Designing a nanobody against ThiS

The target was ThiS from Cellvibrionaceae, a small sulfur carrier protein of thiamine biosynthesis. The modelled site spanned strands, loops and a short helical stretch, with both nonpolar and polar side chains.

Target sequence: MSHMHMIEISLNGELMQVPAGSLHTLIANTNPPGQPVAAAINGEFVPRSQHQQTQLQDGDLVDLVSPVGGG

Starting nanobody: DVQLVESGGGLVQAGGSLRLSCAASGFTVSSYDMYWGRQAPGKGREWVSGIISDGGIIAYASSVKGRFTISRDNAKNTLYLQMNNLKPEDTALYYCARDSGGGGPDGIDYWGQGTQVTVSS

This is the structural model for those sequences.
């Protein structure tokens, strides 16, 4: 808590404050555990194998796509 | 012996369509995240689209969203990219890629040699 640095991002078109960190952390905080998610940052698709090393920056436009569960 | 072989590229006028194929052998396409990437002359590589997990998740780069459709045919072990309303800026070498699935240092572990798409204005 005392070390949290907050940044502002757009997540699927909605502005929000999130802790600075990786794309992986953002996904883990916003999706069910273990659910695969496709992601793009600033219009560039990010392969899942690169989510952990991809750092979010203030002002990033993040698009997440997850399974459509019940339809 | 993992192999990825792209085909279906060519010369097309702006506004036209092409369908790219990526025939996979040595593994089951549905067991891996699969991507289409491209590299335009004098530019870096760009990831265009992906189909991940068991095929339930599909994503696109914003520059192609609404014009390109990724799909696969599990019976033929083949990945596709349907490209509609092509623009000169879509001119590139298109390649398919397999993600190792681990997020480790090897990341994307196999690439095809690519198929050239050239869009004339």
């Amino acid at each position: 808590m005392s070390h949290m640095h907050m940044i502002e991002i757009s997540l699927n078109g909605e502005l929000m404050q999130v802790p600075a960190g990786s794309l992986h952390t953002l996904i883990a905080n916003t999706n069910p555990p273990g659910q695969p998610v496709a992601a793009a940052i600033n219009g560039e698709f990010v392969p899942r194998s690169q989510h952990q090393q991809t750092q979010l920056q203030d002002g990033d436009l993040v698009d997440l796509v997850s399974p459509v569960g019940g339809g | 012996d993992v192999q990825l072989v792209e085909s279906g590229g060519g010369l097309v006028q702006a506004g036209g369509s092409l369908r790219l194929s990526c025939a996979a052998s040595g593994f089951t396409v549905s067991s891996y995240d699969m991507y289409w990437g491209r590299q335009a002359p004098g530019k870096g590589r760009e990831w265009v689209s992906g189909i991940i997990s068991d095929g339930g998740i599909i994503a696109y780069a914003s520059s192609v969203k609404g014009r390109f459709t990724i799909s696969r045919d599990n019976a033929k072990n083949t990945l596709y990219l349907q490209m509609n309303n092509l623009k000169p800026e879509d001119t590139a070498l298109y390649y398919c890629a397999r993600d190792s699935g681990g997020g480790g240092p090897d990341g994307i572990d196999y690439w095809g040699q690519g198929t050239q798409v050239t869009v004339s204005s």

All structures and outcomes here were computed, and none was confirmed by experiment. Residues are numbered sequentially along each chain, without an antibody numbering scheme. Each variant was built on, and compared with, the best design so far, called the template.

The first variant changed isoleucine 52 to leucine and isoleucine 57 to threonine, and it ranked about level with the start. Neither design could be placed reliably on the target, so these CDR2 replacements had no contacts to interpret. They were not kept.

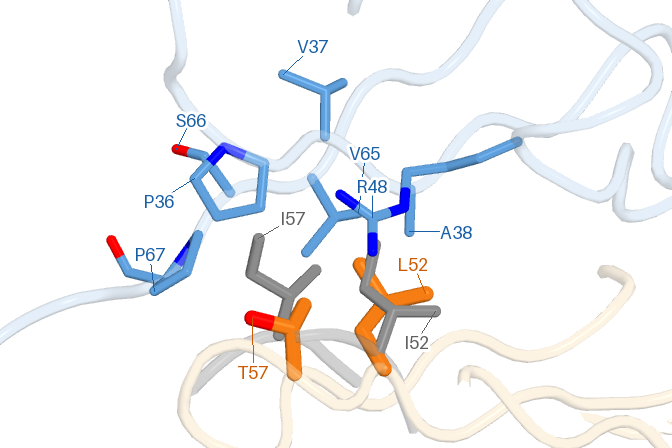
Ile52 to leucine and Ile57 to threonine, with old side chains gray, new ones orange, and target residues including Pro36, Arg48 and Val65 blue. Here and below, any dashes link polar atoms that lie close in one sampled model; a bond that most other predictions lack is treated as absent in the text.

Changing isoleucine 57 to proline, aspartate 99 to glycine and glycine 103 to glutamate weakened predicted binding. Proline restricts a backbone and glycine loosens it, so CDR2 and CDR3 may have changed shape, but the binding geometry remained uncertain.

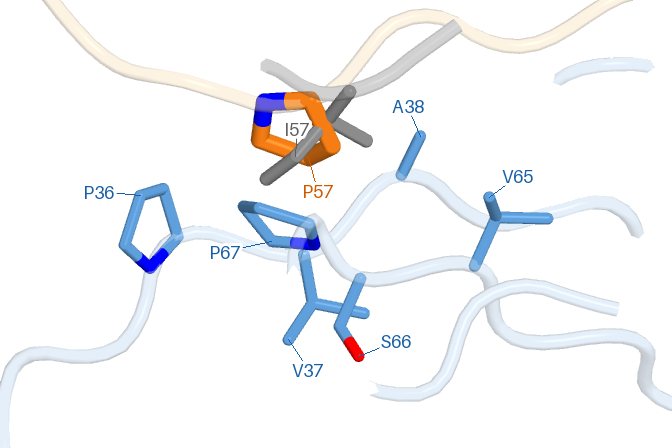
Ile57 to proline, with target residues Pro36 to Ala38 and Val65 to Pro67.

Isoleucine 52 to leucine, made alone, ranked higher and gave a new template. The nanobody now took a definite position, with Leu52 against the target's Pro36, Ala38 and Arg48. Leucine branches farther from the backbone, which may have suited this surface. By inference, Thr57 had cancelled the benefit in the first variant.

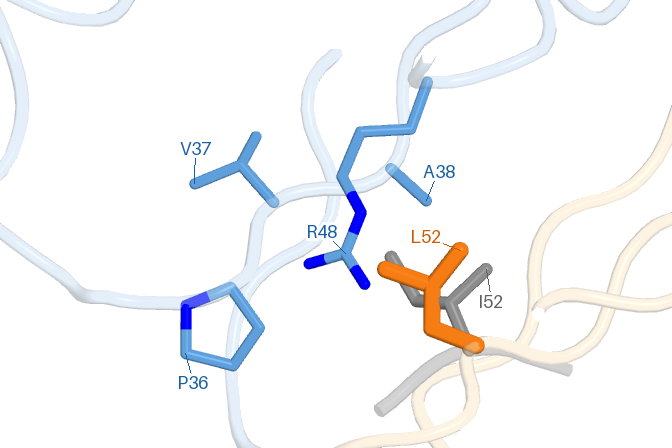
Ile52 to leucine, with target residues Pro36, Val37, Ala38 and Arg48.

With aspartate 54 changed to glutamate and glycine 102 to histidine, predicted binding was much stronger, and both were kept. In CDR2, Glu54 rested on the target's Pro36 and formed a salt bridge with its Arg48, as aspartate had. In CDR3, His102 grazed target Ser49, where glycine had made no steady contact. Glutamate's longer reach may have helped, but the contacts explained little and neither replacement was tested alone.

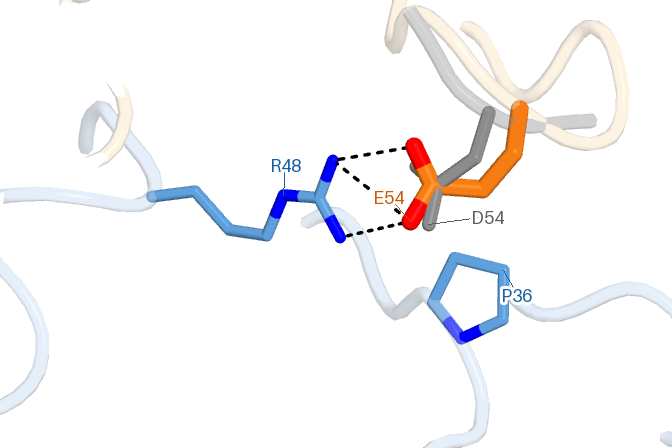
Asp54 to glutamate, with target residues Pro36 and Arg48.

A variant combining aspartate 33 to serine, tyrosine 35 to asparagine and isoleucine 108 to arginine ranked far lower. In the template's CDR1, Asp33 had paired with target Arg48, while Tyr35 lay against target Phe45 and Pro47 and hydrogen bonded to the Arg48 backbone. Ile108 of CDR3 had also covered Pro47. The variant had no dependable placement, plausibly because charge pairing and nonpolar packing were disturbed together.

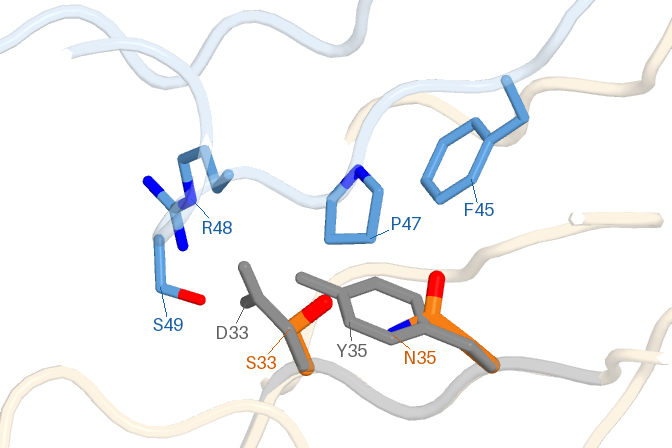
Tyr35 to asparagine and Asp33 to serine, overlaid on the template's pose with target Phe45, Pro47 and Arg48.

Tyrosine 35 to valine, leucine 52 to methionine and glycine 107 to alanine made predicted binding much weaker. Val35 still met target Phe45 and Pro47 but, lacking a hydroxyl, lost the hydrogen bond to the Arg48 backbone. Met52 kept leucine's partners. New hydrogen bonds, including one from the Ala107 backbone to target Ser49, did not compensate. Losing tyrosine was a plausible cause, though not an isolated one.

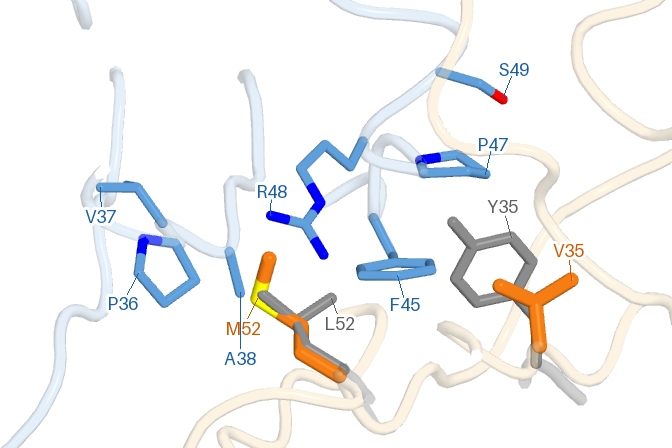
Leu52 to methionine and Tyr35 to valine, with target residues including Pro36, Phe45, Pro47 and Arg48.

The single replacement of aspartate 33 to glutamine ranked far lower. Glutamine can form hydrogen bonds but has no charge to sustain the salt bridge with target Arg48, and the nanobody no longer settled into a reliable position. This suggested that the buried or nearby charge pairing helped anchor the complex.

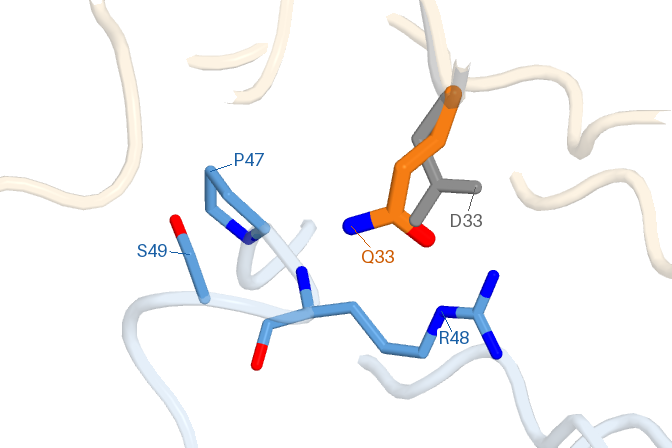
Asp33 to glutamine, overlaid on the template's pose with target Pro47, Arg48 and Ser49.

Isoleucine 57 to valine, isoleucine 58 to threonine and glycine 103 to serine strengthened predicted binding, and all entered the template. Val57 gave up target Pro36 but stayed against Ala38, Val65, Ser66 and Pro67. Binder position 58 only brushed Val65 before and after. Whereas Gly103 had skimmed target Ser49, Ser103 lay against target Gln52 and hydrogen bonded to it, a possible source of the shared gain.

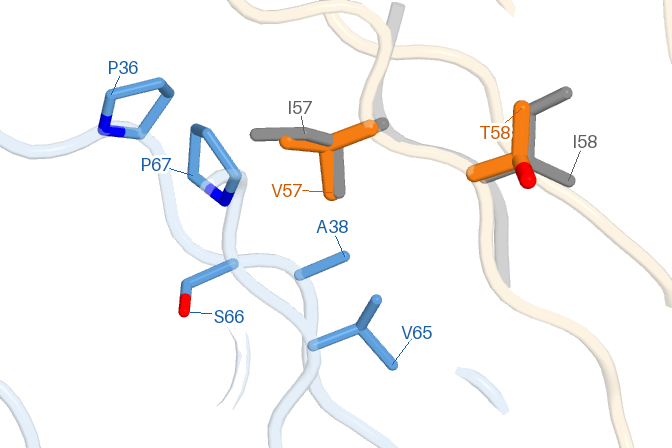
Ile57 to valine and Ile58 to threonine, with target residues including Ala38, Val65 and Pro67.

Changing glutamate 54 to aspartate, valine 57 to leucine and glycine 104 to serine gave a far lower rank. Asp54 retained the salt bridge to target Arg48, Leu57 exchanged target Ala38 for Val37, and Ser104 kept the backbone bond to target Ser49 while adding one to Gln53. These modest shifts did not account for so large a drop.

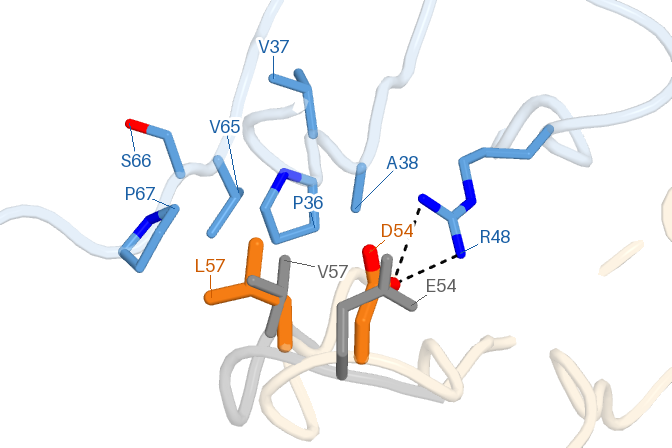
Val57 to leucine and Glu54 to aspartate, with target residues including Val37, Ala38 and Arg48.

Predicted binding was much weaker with serine 103 changed to isoleucine and glycine 104 to threonine. Ile103 still touched target Gln52 but had no hydroxyl to bond with it, and Thr104 lost glycine's backbone hydrogen bond to target Ser49. Adjacent branched side chains may have kept CDR3 from fitting against the helix.

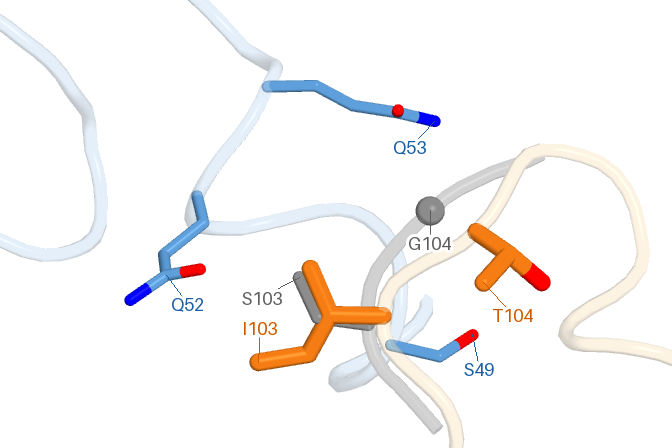
Gly104 to threonine and Ser103 to isoleucine, with target Ser49, Gln52 and Gln53.

Valine 57 to leucine, paired with glycine 107 to serine, ranked lower. Leu57 gained target Val37 but left Ala38 and Pro67. Ser107 formed hydrogen bonds to target Ser49 and Gln50, while the backbone bond from binder Gly104 moved from Ser49 to Gln53. The added bonds apparently did not outweigh the disturbance to the existing fit.

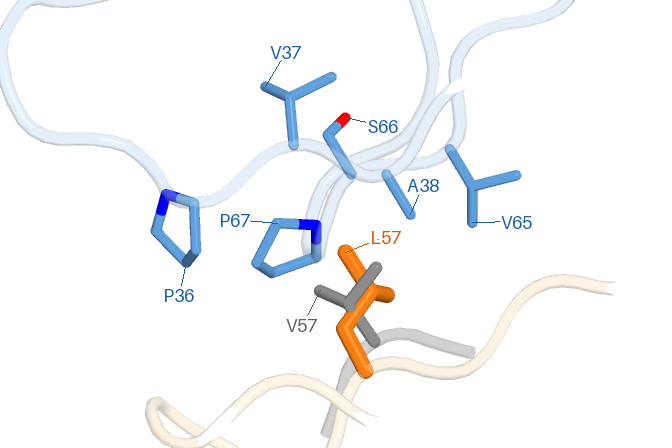
Val57 to leucine, with target residues including Val37, Ala38 and Pro67.

Aspartate 99 to glycine with serine 103 to tryptophan left predicted binding much weaker. These CDR3 side chains had hydrogen bonded to target Ser49 and Gln52 respectively, and the variant could not be placed with confidence. Removing the carboxylate, crowding the helix with tryptophan, or both could have been responsible.

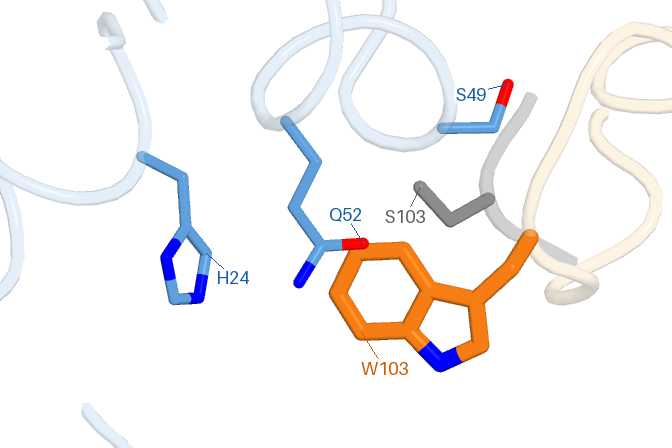
Ser103 to tryptophan, overlaid on the template's pose with target His24, Ser49 and Gln52.

Another variant changed glutamate 54 to leucine, alanine 59 to isoleucine and aspartate 99 to asparagine, and it ranked far lower. Its position on the target was uncertain. Leucine could not replace the salt bridge to target Arg48, isoleucine added bulk where alanine had met target Phe45, and asparagine removed the charge beside target Ser49. Any of these might have contributed.

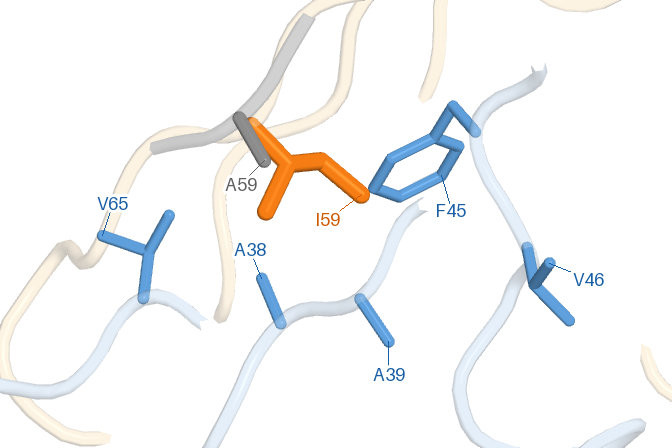
Ala59 to isoleucine, overlaid on the template's pose with target residues including Ala38, Phe45 and Val65.

Leucine 52 to tyrosine weakened predicted binding. Tyr52 kept leucine's partners and added a hydrogen bond to the backbone of target Val37. However, binder Val57 gained target Pro36 and lost Val65 and Ser66, suggesting that the ring fitted at its neighbour's expense.

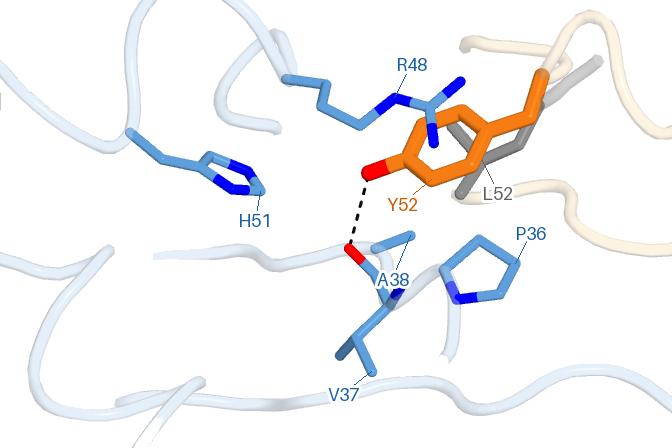
Leu52 to tyrosine, with target Pro36, Val37, Ala38, Arg48 and His51.

Together, glycine 50 to serine, serine 53 to phenylalanine and valine 57 to isoleucine ranked far lower. Ser50 met target Phe45 more fully, Phe53 only grazed target Arg48 as serine had, and Ile57 traded target Ala38 and Ser66 for Pro36. Although CDR3 gained backbone bonds, binder Trp47, Ala59 and Ser62 lost their respective interactions with target Pro47, Phe45 and Gly43. The added bulk may have shifted this face of the nanobody.

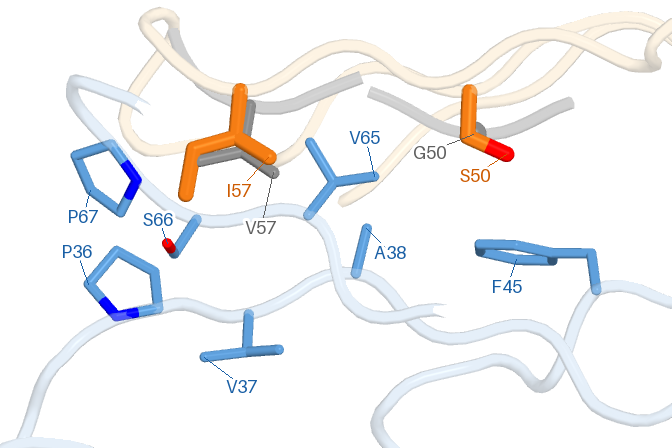
Val57 to isoleucine and Gly50 to serine, with target residues including Pro36, Phe45 and Val65.

With leucine 52 changed to aspartate, predicted binding was much weaker. Leucine had covered target Pro36, Val37, Ala38 and Arg48, whereas the variant found no reliable placement. Despite the nearby arginine, a carboxylate was probably costly to bury against this largely nonpolar patch.

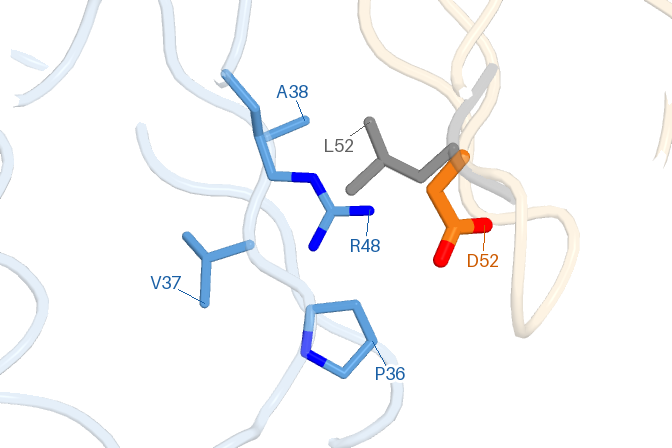
Leu52 to aspartate, overlaid on the template's pose with target Pro36, Val37, Ala38 and Arg48.

The best design overall was the eighth variant, carrying Leu52, Glu54, Val57, Thr58, His102 and Ser103. It ranked far higher than the start, and its interface was predicted with moderate confidence.

Final nanobody: DVQLVESGGGLVQAGGSLRLSCAASGFTVSSYDMYWGRQAPGKGREWVSGILSEGGVTAYASSVKGRFTISRDNAKNTLYLQMNNLKPEDTALYYCARDSGHSGPDGIDYWGQGTQVTVSS

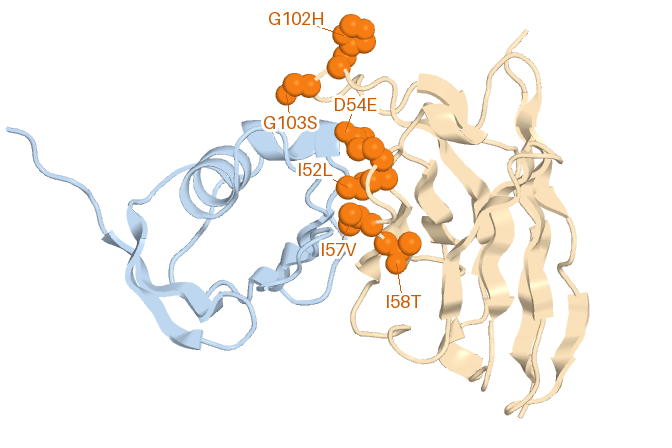
The final complex, with the target pale blue, the binder pale orange and side chains that differ from the start as orange spheres.

The predictions favored a binder that surrounded target Arg48 with acidic side chains, Asp33 and Glu54, with the clearest evidence for Asp33. They favored moderately sized nonpolar residues, Leu52 and Val57, over the target's Pro36 to Ala38 and Val65 to Pro67 segments. Binder Tyr35, Trp47, Ala59 and Ile108 covered target Phe45 and Pro47, while Asp99, a small polar Ser103 and a flexible Gly104 supplied hydrogen bonds to the target helix. The predictions disfavored neutralizing binder position 33 or placing aspartate or tyrosine at 52. Less certainly, since those replacements came in groups, they disfavored losing Tyr35, enlarging the small residues of CDR2 and CDR3 beyond those of the final design, and gaining hydrogen bonds at the cost of established packing.